The binder covers the exposed face of several strands, together with nearby loops, on the DUF2147 domain-containing protein from Rhodomicrobium (the sequence shown may be one domain of it). Hydrophobic side chains line the middle of this surface, and charged ones sit around its edges. The binder is a nanobody, which reaches the target mainly through its three loops, CDR1, CDR2 and CDR3. All structures here are modelled, and whether a mutation helps or hurts binding is a computed prediction that no experiment has checked.

Target sequence: MKVFHLAAVAGLLIAGPAFAQPKSAAPKPAPAAPAAPAVPSVLGEWLVEDGTAQVRVVSCADGVWGIISWTKGEPGVDSKNPDPAKQTRSVLGMPILLGMKPSADKPGRFDGEVYNAEEGDNYISHISLSSPDVLRIEGCVLGGWICGGQDWTRVNTPPQKGALTDQAVCSELPR

Starting nanobody, the first template: QVQLQESGGGLVQPGGSLRLSCAASGTLISKTAMGWYRQAPGKERELVASINSDDRIYYAESVEGRFTISRDNVKNTLYLQMNSLKPEDTAMYYCRDVIFGSWGQGTQVTVSS

Computed backbone of the complex, before any changes:
């Protein structure tokens, strides 16, 4: 009886989880990872699709904002704005990407509003990189039934002397 | 610069038909949402039809079943086929990019006996 019971116990050990979850709970030393490549960002300077303006996209405490940083000619004024106090403001320095926040369910996408100065209207909007140097901007109406968009191209010119810092842009934003 | 030119308006009797055209340059209408708007005298502009880049279409309730929006991506041209026209369809009609566009001159549609 004693020897037979020991043989049965040995059989159970072999049936043990040779296929049981690989319990490599002990962390293996990671191989030396190469330096992570720089992650492309929605921040920076962007040329709008028809080449008539540039938008500087900055990260502020209250979200990601885009301001008109350059125009191809005289900037004009925001004459169609629904707020009479804003109708004489210059288009230069005016925000058009408004308080964008990281999307809850789409990594790399930011959600907020875009201002169309030709209409004086805001639209529900999102921005994302379609490539490292192309920003897709979309606006939507009718609860997202209708979405239109543009492709903006990155401006890689180094900052000029006297350019505002992102912090200065954020502090001076006409919200 | 983006340029949009509306055409094809005119005077028509109730129950008649017109086809509006919108020739576009400086943008590809296939890459965005394009729409037809109208403005009757003393009224606000209203969106009557739109077509998205993925061909999803919207119609205002007042025109659904009577109007057909389409586009020709080779000609870069937007169309509005208007059938069973009513006096209340009398307006200036405009095409534009729904989100980023500006207003052009438009084309007049007048439905009267």

Residues are numbered sequentially along each chain, so the nanobody positions are not in a standard antibody scheme. In the starting model, binder Ile99 and Phe100 of CDR3 cover the strands, reaching target residues such as Tyr123, Gly139 and Ile137. Binder Arg96 pairs with target Glu119. CDR2 lies over target Leu142, Trp145 and Ile146, while Lys31 of CDR1 sits near target Arg136 and Asp151. Each candidate below changes the best design so far, called the template.

p.Lys31Arg exchanges one positively charged CDR1 side chain for another, and the predicted effect is neutral, so the template stays. Lys31 makes a backbone hydrogen bond to target Arg136 and a salt bridge with target Asp151. Arg31 keeps both, but its charge also lies close to that of target Arg136. The preserved positive charge probably accounts for the small difference.

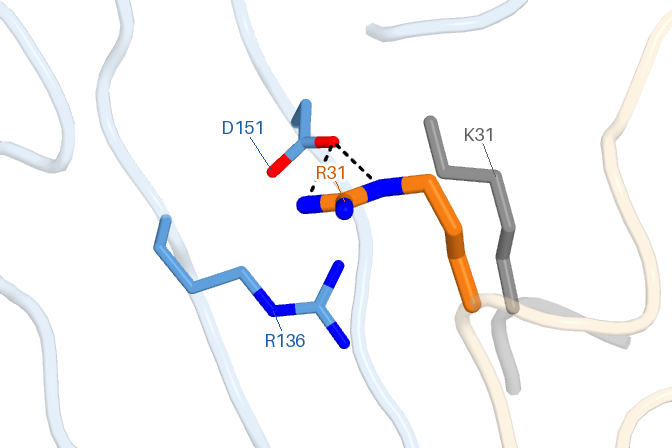
Close-up of p.Lys31Arg, with the old side chain in gray, the new one in orange, and target Arg136 and Asp151 in blue. The close-ups each come from a single predicted structure, whose polar contacts are dashed; the text goes by what most predictions agree on, which may be fewer bonds.

p.Asp55Gly removes an acidic side chain from CDR2, and the calculation sees no real difference. The template is kept. Neither Asp55 nor Gly55 has a steady contact with the target, which fits the flat result.

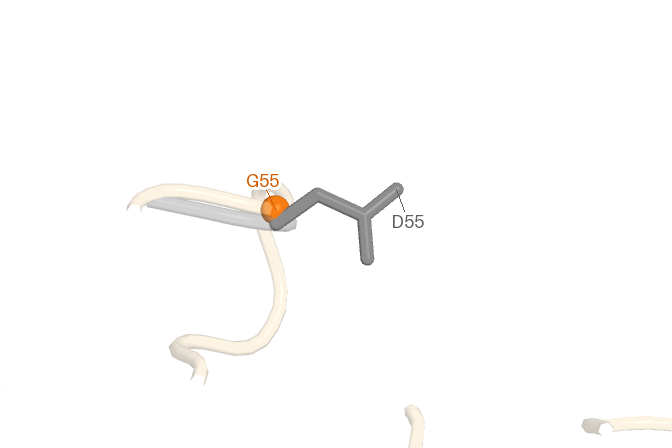
Close-up of p.Asp55Gly, where no target residue is close enough to be drawn.

p.Lys31Leu puts a hydrophobic side chain at the CDR1 position already seen, and it is strongly disfavored by the calculation. The template does not change. Lys31 bridges to target Asp151, a partner that uncharged leucine cannot pair with. The model finds no reliable placement for this candidate, so its contacts can't be read; the lost charge is a likely but unproven reason.

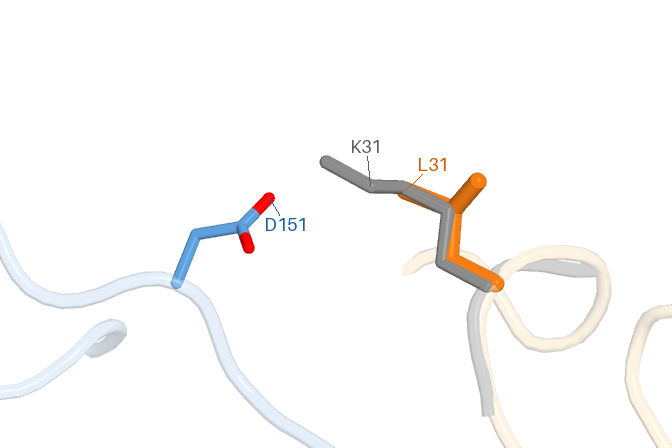
Close-up of p.Lys31Leu laid onto the earlier design's pose, with target Asp151 drawn.

p.Ile29Phe enlarges a hydrophobic CDR1 side chain, and predicted binding is weaker. The template remains as it was. Position 29 has no steady contact with the target before or after the change, so the contacts offer no explanation.

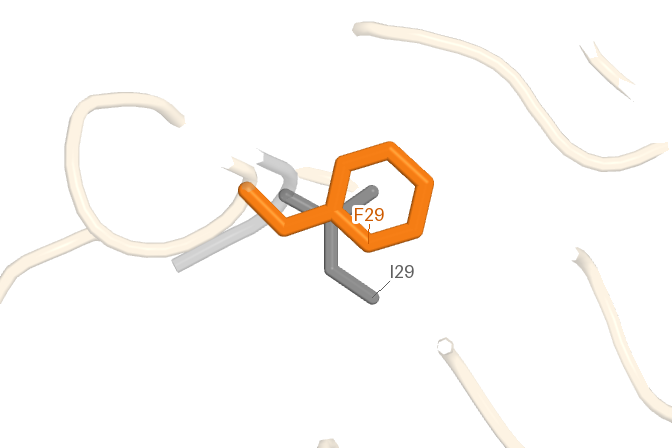
Close-up of p.Ile29Phe, where no target residue is close enough to be drawn.

p.Ser50Tyr replaces a small polar CDR2 residue with a large aromatic one. It is favored by the calculation and becomes the new template. Ser50 only grazes target Ile146, whereas Tyr50 lies against target Val141, Leu142 and Ile146. The neighbors adjust too: binder Asn52 gives up its hydrogen bond to the backbone of target Trp145 and rests on Ile146, Tyr58 leaves Ile146, and Val98 moves from Ile146 to Val141. The larger hydrophobic contact at position 50 plausibly outweighs the lost hydrogen bond.

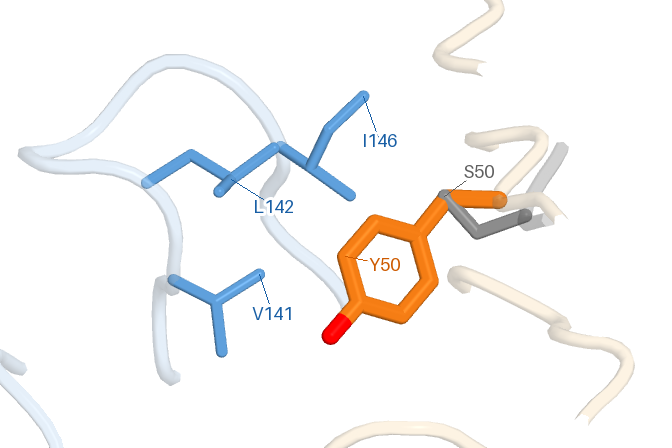
Close-up of p.Ser50Tyr, with target Val141, Leu142 and Ile146 drawn.

p.Ile29Phe, now placed on the Tyr50 template, again has a negative predicted effect, and the template is retained. Residue 29 still has no steady target contact. This time binder Thr27 loses a hydrogen bond to target Glu49, which may contribute. It can't be the whole story, since the same mutation also scores poorly on the earlier template without that loss.

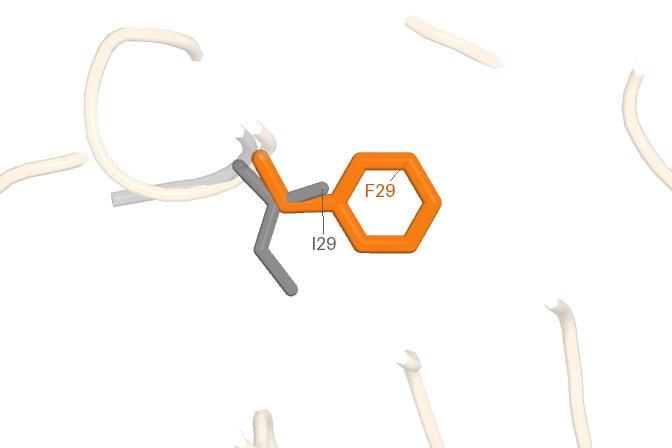
Close-up of p.Ile29Phe on the Tyr50 template, where no target residue is close enough to be drawn.

p.Lys31Arg, also repeated on the Tyr50 template, comes out level with it, and the template stands. Here Lys31 shows only its backbone hydrogen bond to target Arg136. Arg31 keeps that bond and adds a salt bridge with target Asp151, but again brings like charge near Arg136. The attraction and the repulsion may roughly cancel.

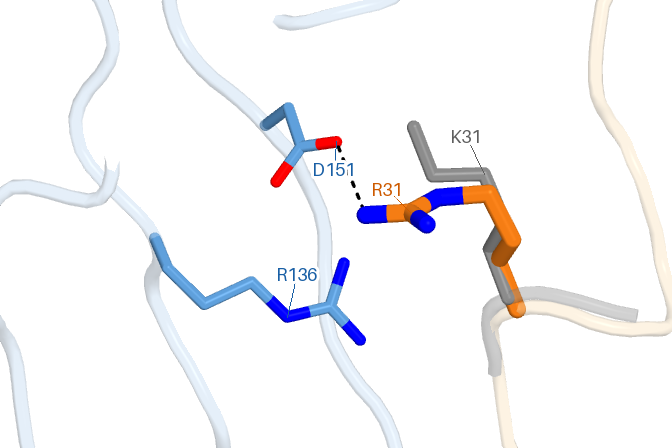
Close-up of p.Lys31Arg on the Tyr50 template, with target Arg136 and Asp151 drawn.

p.Val98Leu lengthens a hydrophobic CDR3 side chain slightly, and predicted binding is much weaker. The template is unchanged. Val98 sits against target Val141; with Leu98 the model no longer settles on a dependable pose. Both residues are hydrophobic, so size is the more likely problem, though the model doesn't show a specific clash.

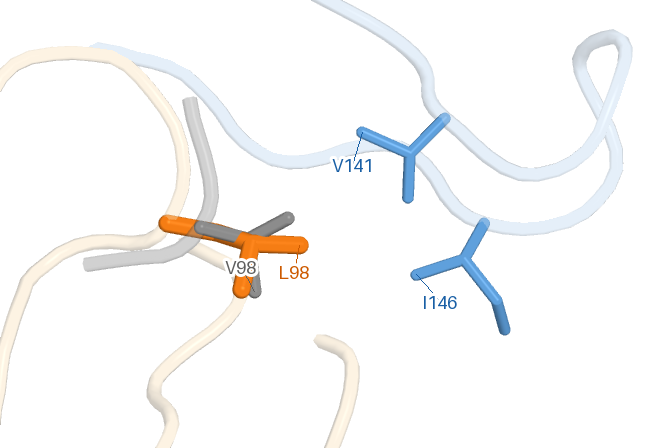
Close-up of p.Val98Leu, with target Val141 and Ile146 drawn.

p.Ser102Asp gives a small CDR3 residue a negative charge, and the calculation strongly disfavors it. The template holds. Ser102 rests against target Glu118, so an aspartate here would set one acid beside another. Repulsion is a reasonable inference, but the candidate has no trustworthy pose in which to see it.

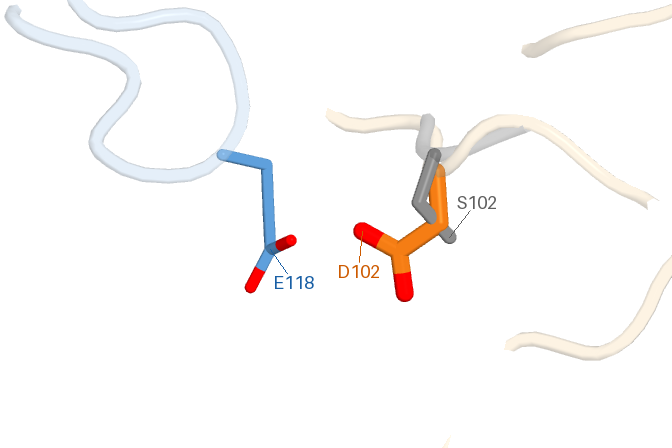
Close-up of p.Ser102Asp, with target Glu118 drawn.

p.Arg56Lys trades one positively charged CDR2 side chain for another. The predicted effect is positive, and the candidate becomes the template. Arg56 hydrogen-bonds to the backbone of target Trp145 and lies against its side chain; Lys56 does both and also reaches target Ile146. Elsewhere, binder Val98 and Trp103 gain backbone hydrogen bonds to target Tyr123 and Glu119, while Arg96 exchanges its salt bridge with Glu119 for a hydrogen bond to Tyr123. Asn52 loses its contact with Ile146. The wider contact of Lys56 may help, but with so many shifts its share of the gain is unclear.

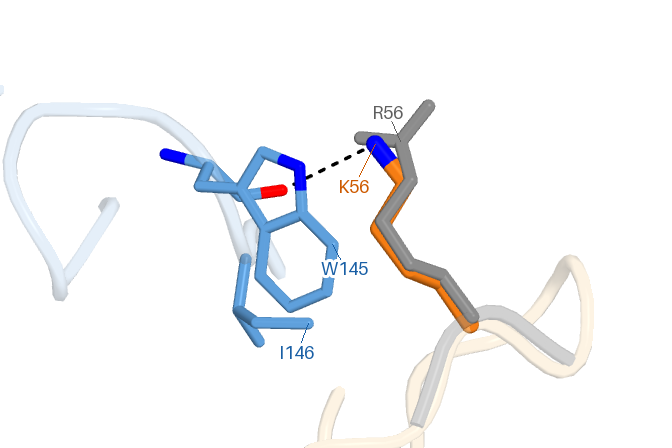
Close-up of p.Arg56Lys, with target Trp145 and Ile146 drawn.

p.Val98Leu, tried on the Lys56 template, is again disfavored by a wide margin, and the template is kept. Val98 now has a backbone hydrogen bond to target Tyr123 as well as its contact with Val141. The leucine version once more lacks a reliable pose, consistent with little tolerance for extra size here.

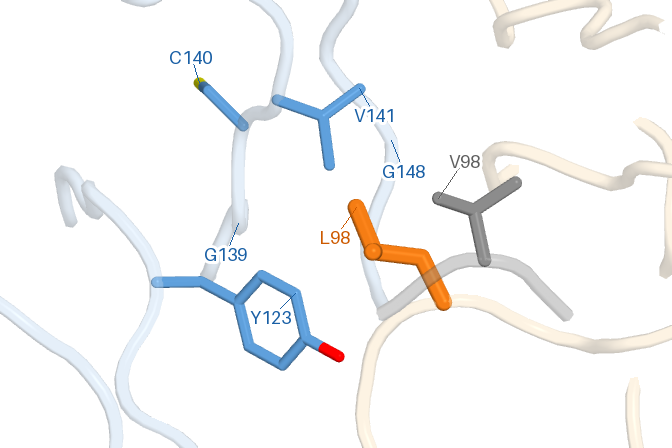
Close-up of p.Val98Leu on the Lys56 template, with target Tyr123, Gly139, Cys140, Val141 and Gly148 drawn.

p.Ser102His puts an aromatic, polar ring in place of the small CDR3 serine, and predicted binding is far weaker. The template stays in place. His102 does form a hydrogen bond to target Glu118, and binder Arg96 regains its salt bridge with Glu119. Against that, Arg96 and Val98 lose their hydrogen bonds to target Tyr123, and Gly101 loses its backbone hydrogen bond to Asn116. The bulkier ring probably disturbs the loop more than its new bond repays.

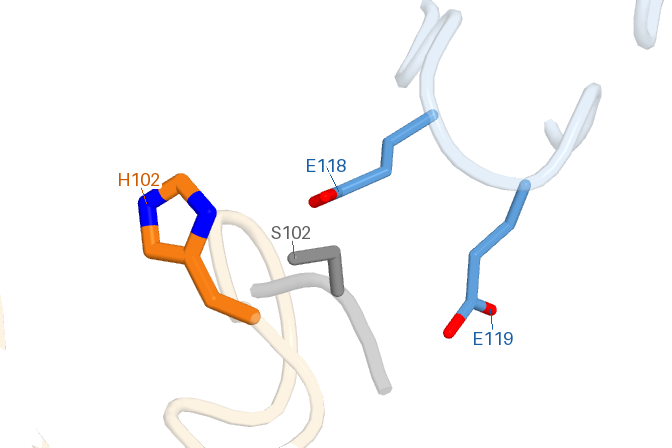
Close-up of p.Ser102His, with target Glu118 and Glu119 drawn.

p.Tyr58Gln swaps an aromatic CDR2 side chain for a polar one, and the predicted effect is negative. The template is not replaced. Tyr58 covers target Leu142 and Trp145, while Gln58 touches only Leu142. Losing the aromatic contact with the tryptophan is a likely cause.

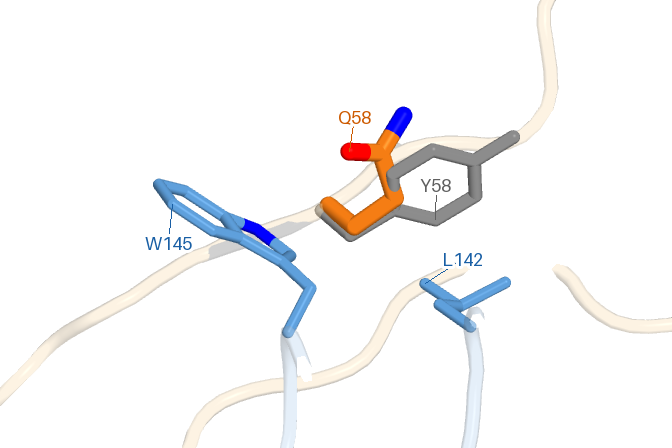
Close-up of p.Tyr58Gln, with target Leu142 and Trp145 drawn.

p.Ala33Leu enlarges a small hydrophobic CDR1 residue. The calculation favors it, and it is carried forward as the template. Ala33 just brushes target residues 146 to 149, whereas Leu33 sits firmly against target Val141 and Ile146. Binder Asn52 also regains contact with Ile146 and hydrogen-bonds to the backbone of Cys147, and Gln1 gains a backbone hydrogen bond to Asp50. In exchange, Thr27 loses its bond to Glu49, Trp103 loses a hydrogen bond to Glu119, and Val98 no longer rests on Val141. Added hydrophobic contact from Leu33 is the simplest explanation, though the neighbors may share in the effect.

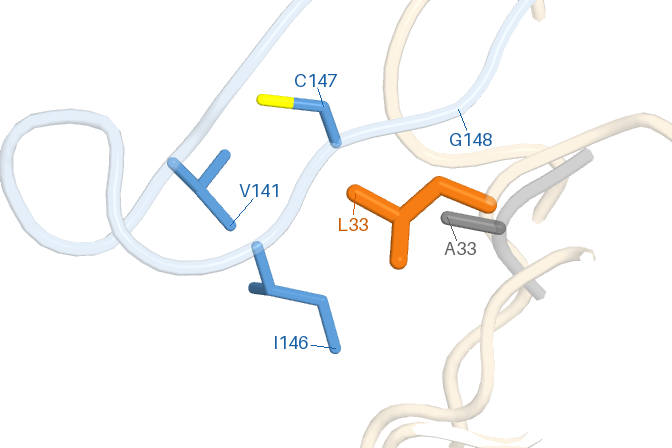
Close-up of p.Ala33Leu, with target Val141, Ile146, Cys147 and Gly148 drawn.

p.Lys31Leu, now on the Leu33 template, has a neutral predicted effect, and the template stays. Lys31 here has backbone hydrogen bonds to target Arg136 and Gly149 plus the salt bridge with Asp151. Leu31 keeps both backbone bonds and lies against Asp151 without pairing with its charge. Binder Val2 and Thr27 also gain hydrogen bonds to target Asp50 and Glu49, which may offset the lost salt bridge. The same mutation fares very badly on the starting design, so its effect depends on the surrounding sequence.

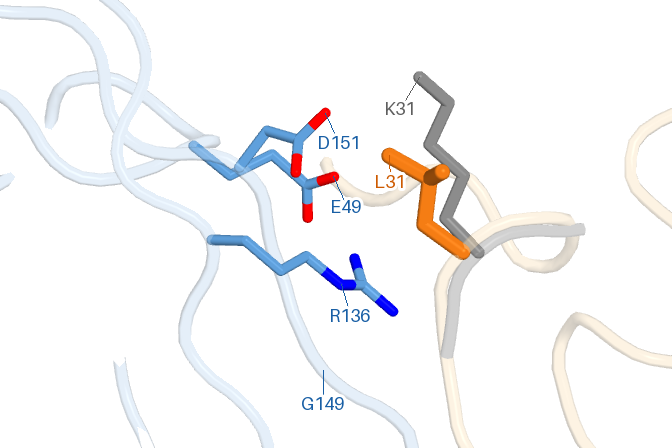
Close-up of p.Lys31Leu on the Leu33 template, with target Glu49, Arg136, Gly149 and Asp151 drawn.

p.Tyr50Leu replaces the CDR2 tyrosine with a smaller hydrophobic residue, and predicted binding is about equal. The template is kept. Tyr50 touches target Val141, Leu142 and Ile146; Leu50 gives up Val141 but holds the other two. Hydrophobic contact seems to count for more here than an aromatic ring.

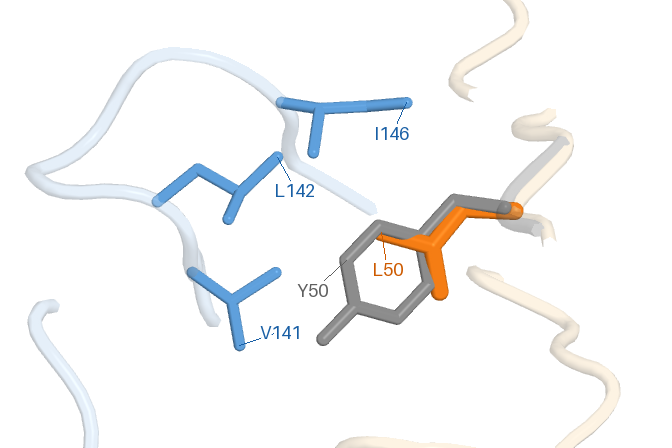
Close-up of p.Tyr50Leu, with target Val141, Leu142 and Ile146 drawn.

p.Tyr58Asp places a short acidic side chain at the CDR2 position tested earlier with glutamine, and it is disfavored by the calculation. The template is unaffected. As with glutamine, the contact with target Leu142 survives and the one with Trp145 goes. Binder Val2 and Thr27 gain hydrogen bonds to target Asp50 and Glu49, and Ser102 touches Glu118, while Gln1 loses its bond to Asp50. These gains evidently don't make up for the missing tyrosine.

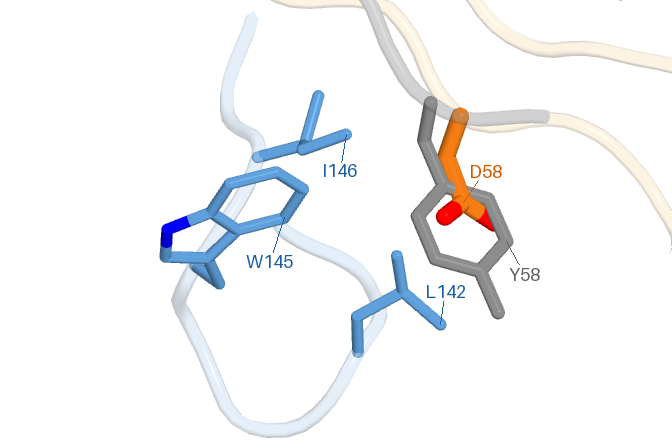
Close-up of p.Tyr58Asp, with target Leu142, Trp145 and Ile146 drawn.

p.Arg96Tyr changes a positively charged CDR3 side chain into an aromatic one, and predicted binding is much weaker. The template stands. Arg96 hydrogen-bonds to target Tyr123; Tyr96 makes only faint contact with Tyr123 and Glu119. Binder Lys31 now touches Asp151, but that is little compensation. Losing a positive charge next to acidic Glu119 probably hurts.

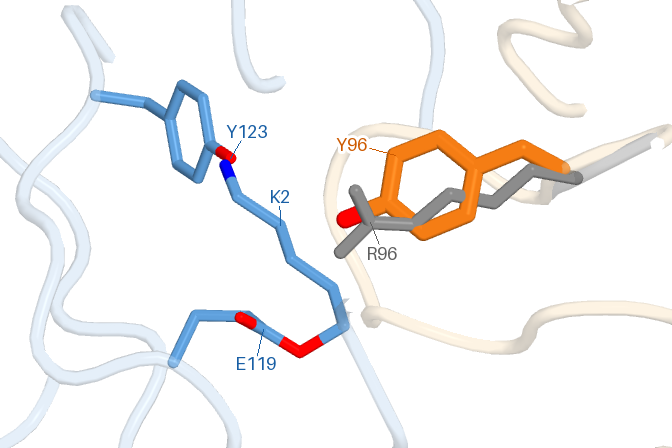
Close-up of p.Arg96Tyr, with the old binder laid onto the new pose and target Lys2, Glu119 and Tyr123 drawn.

The best design overall is therefore the template carrying p.Ala33Leu/p.Ser50Tyr/p.Arg56Lys, whose predicted binding is far stronger than that of the starting nanobody.

Final nanobody: QVQLQESGGGLVQPGGSLRLSCAASGTLISKTLMGWYRQAPGKERELVAYINSDDKIYYAESVEGRFTISRDNVKNTLYLQMNSLKPEDTAMYYCRDVIFGSWGQGTQVTVSS

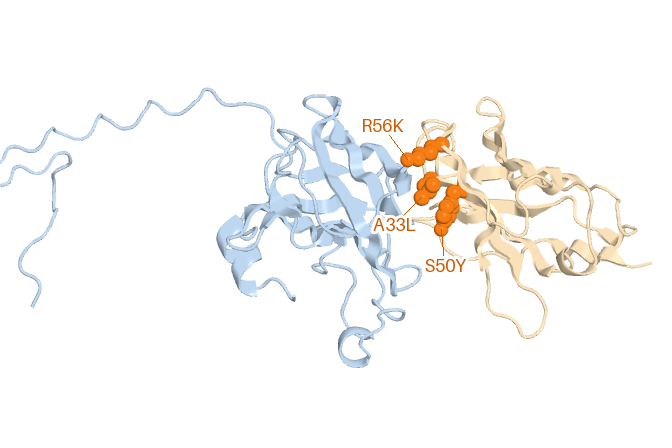
The whole modelled complex, with the target in pale blue, the binder in pale orange, and the side chains that differ from the start as orange spheres.

For this target, the predictions favor hydrophobic cover over the patch formed by target Val141, Leu142 and Ile146. Binder position 33 does better with leucine than with alanine, and position 50 does better with tyrosine than with serine, with leucine an apparently equal alternative. Position 58 should stay tyrosine, since both polar replacements lose target Trp145 and score worse. Position 56 suits a positively charged side chain, with lysine preferred over arginine, although other contacts shift in that comparison.

In CDR3, the predictions favor keeping Arg96 near target Glu119 and Tyr123, valine rather than leucine at position 98, and the small serine at position 102. Aspartate and histidine both fail badly there, so neither an added acid nor a larger ring looks wise beside target Glu118. Ile99 and Phe100 make broad contact with the strands in the final model, but no mutation tests them.

CDR1 is less uniform. Arginine can stand in for Lys31, but leucine is tolerated only in the later template, and the trials don't show which of the accumulated mutations allows it. Phenylalanine at position 29 is best avoided, even though the contacts don't say why. Position 55 appears free to vary, at least to glycine.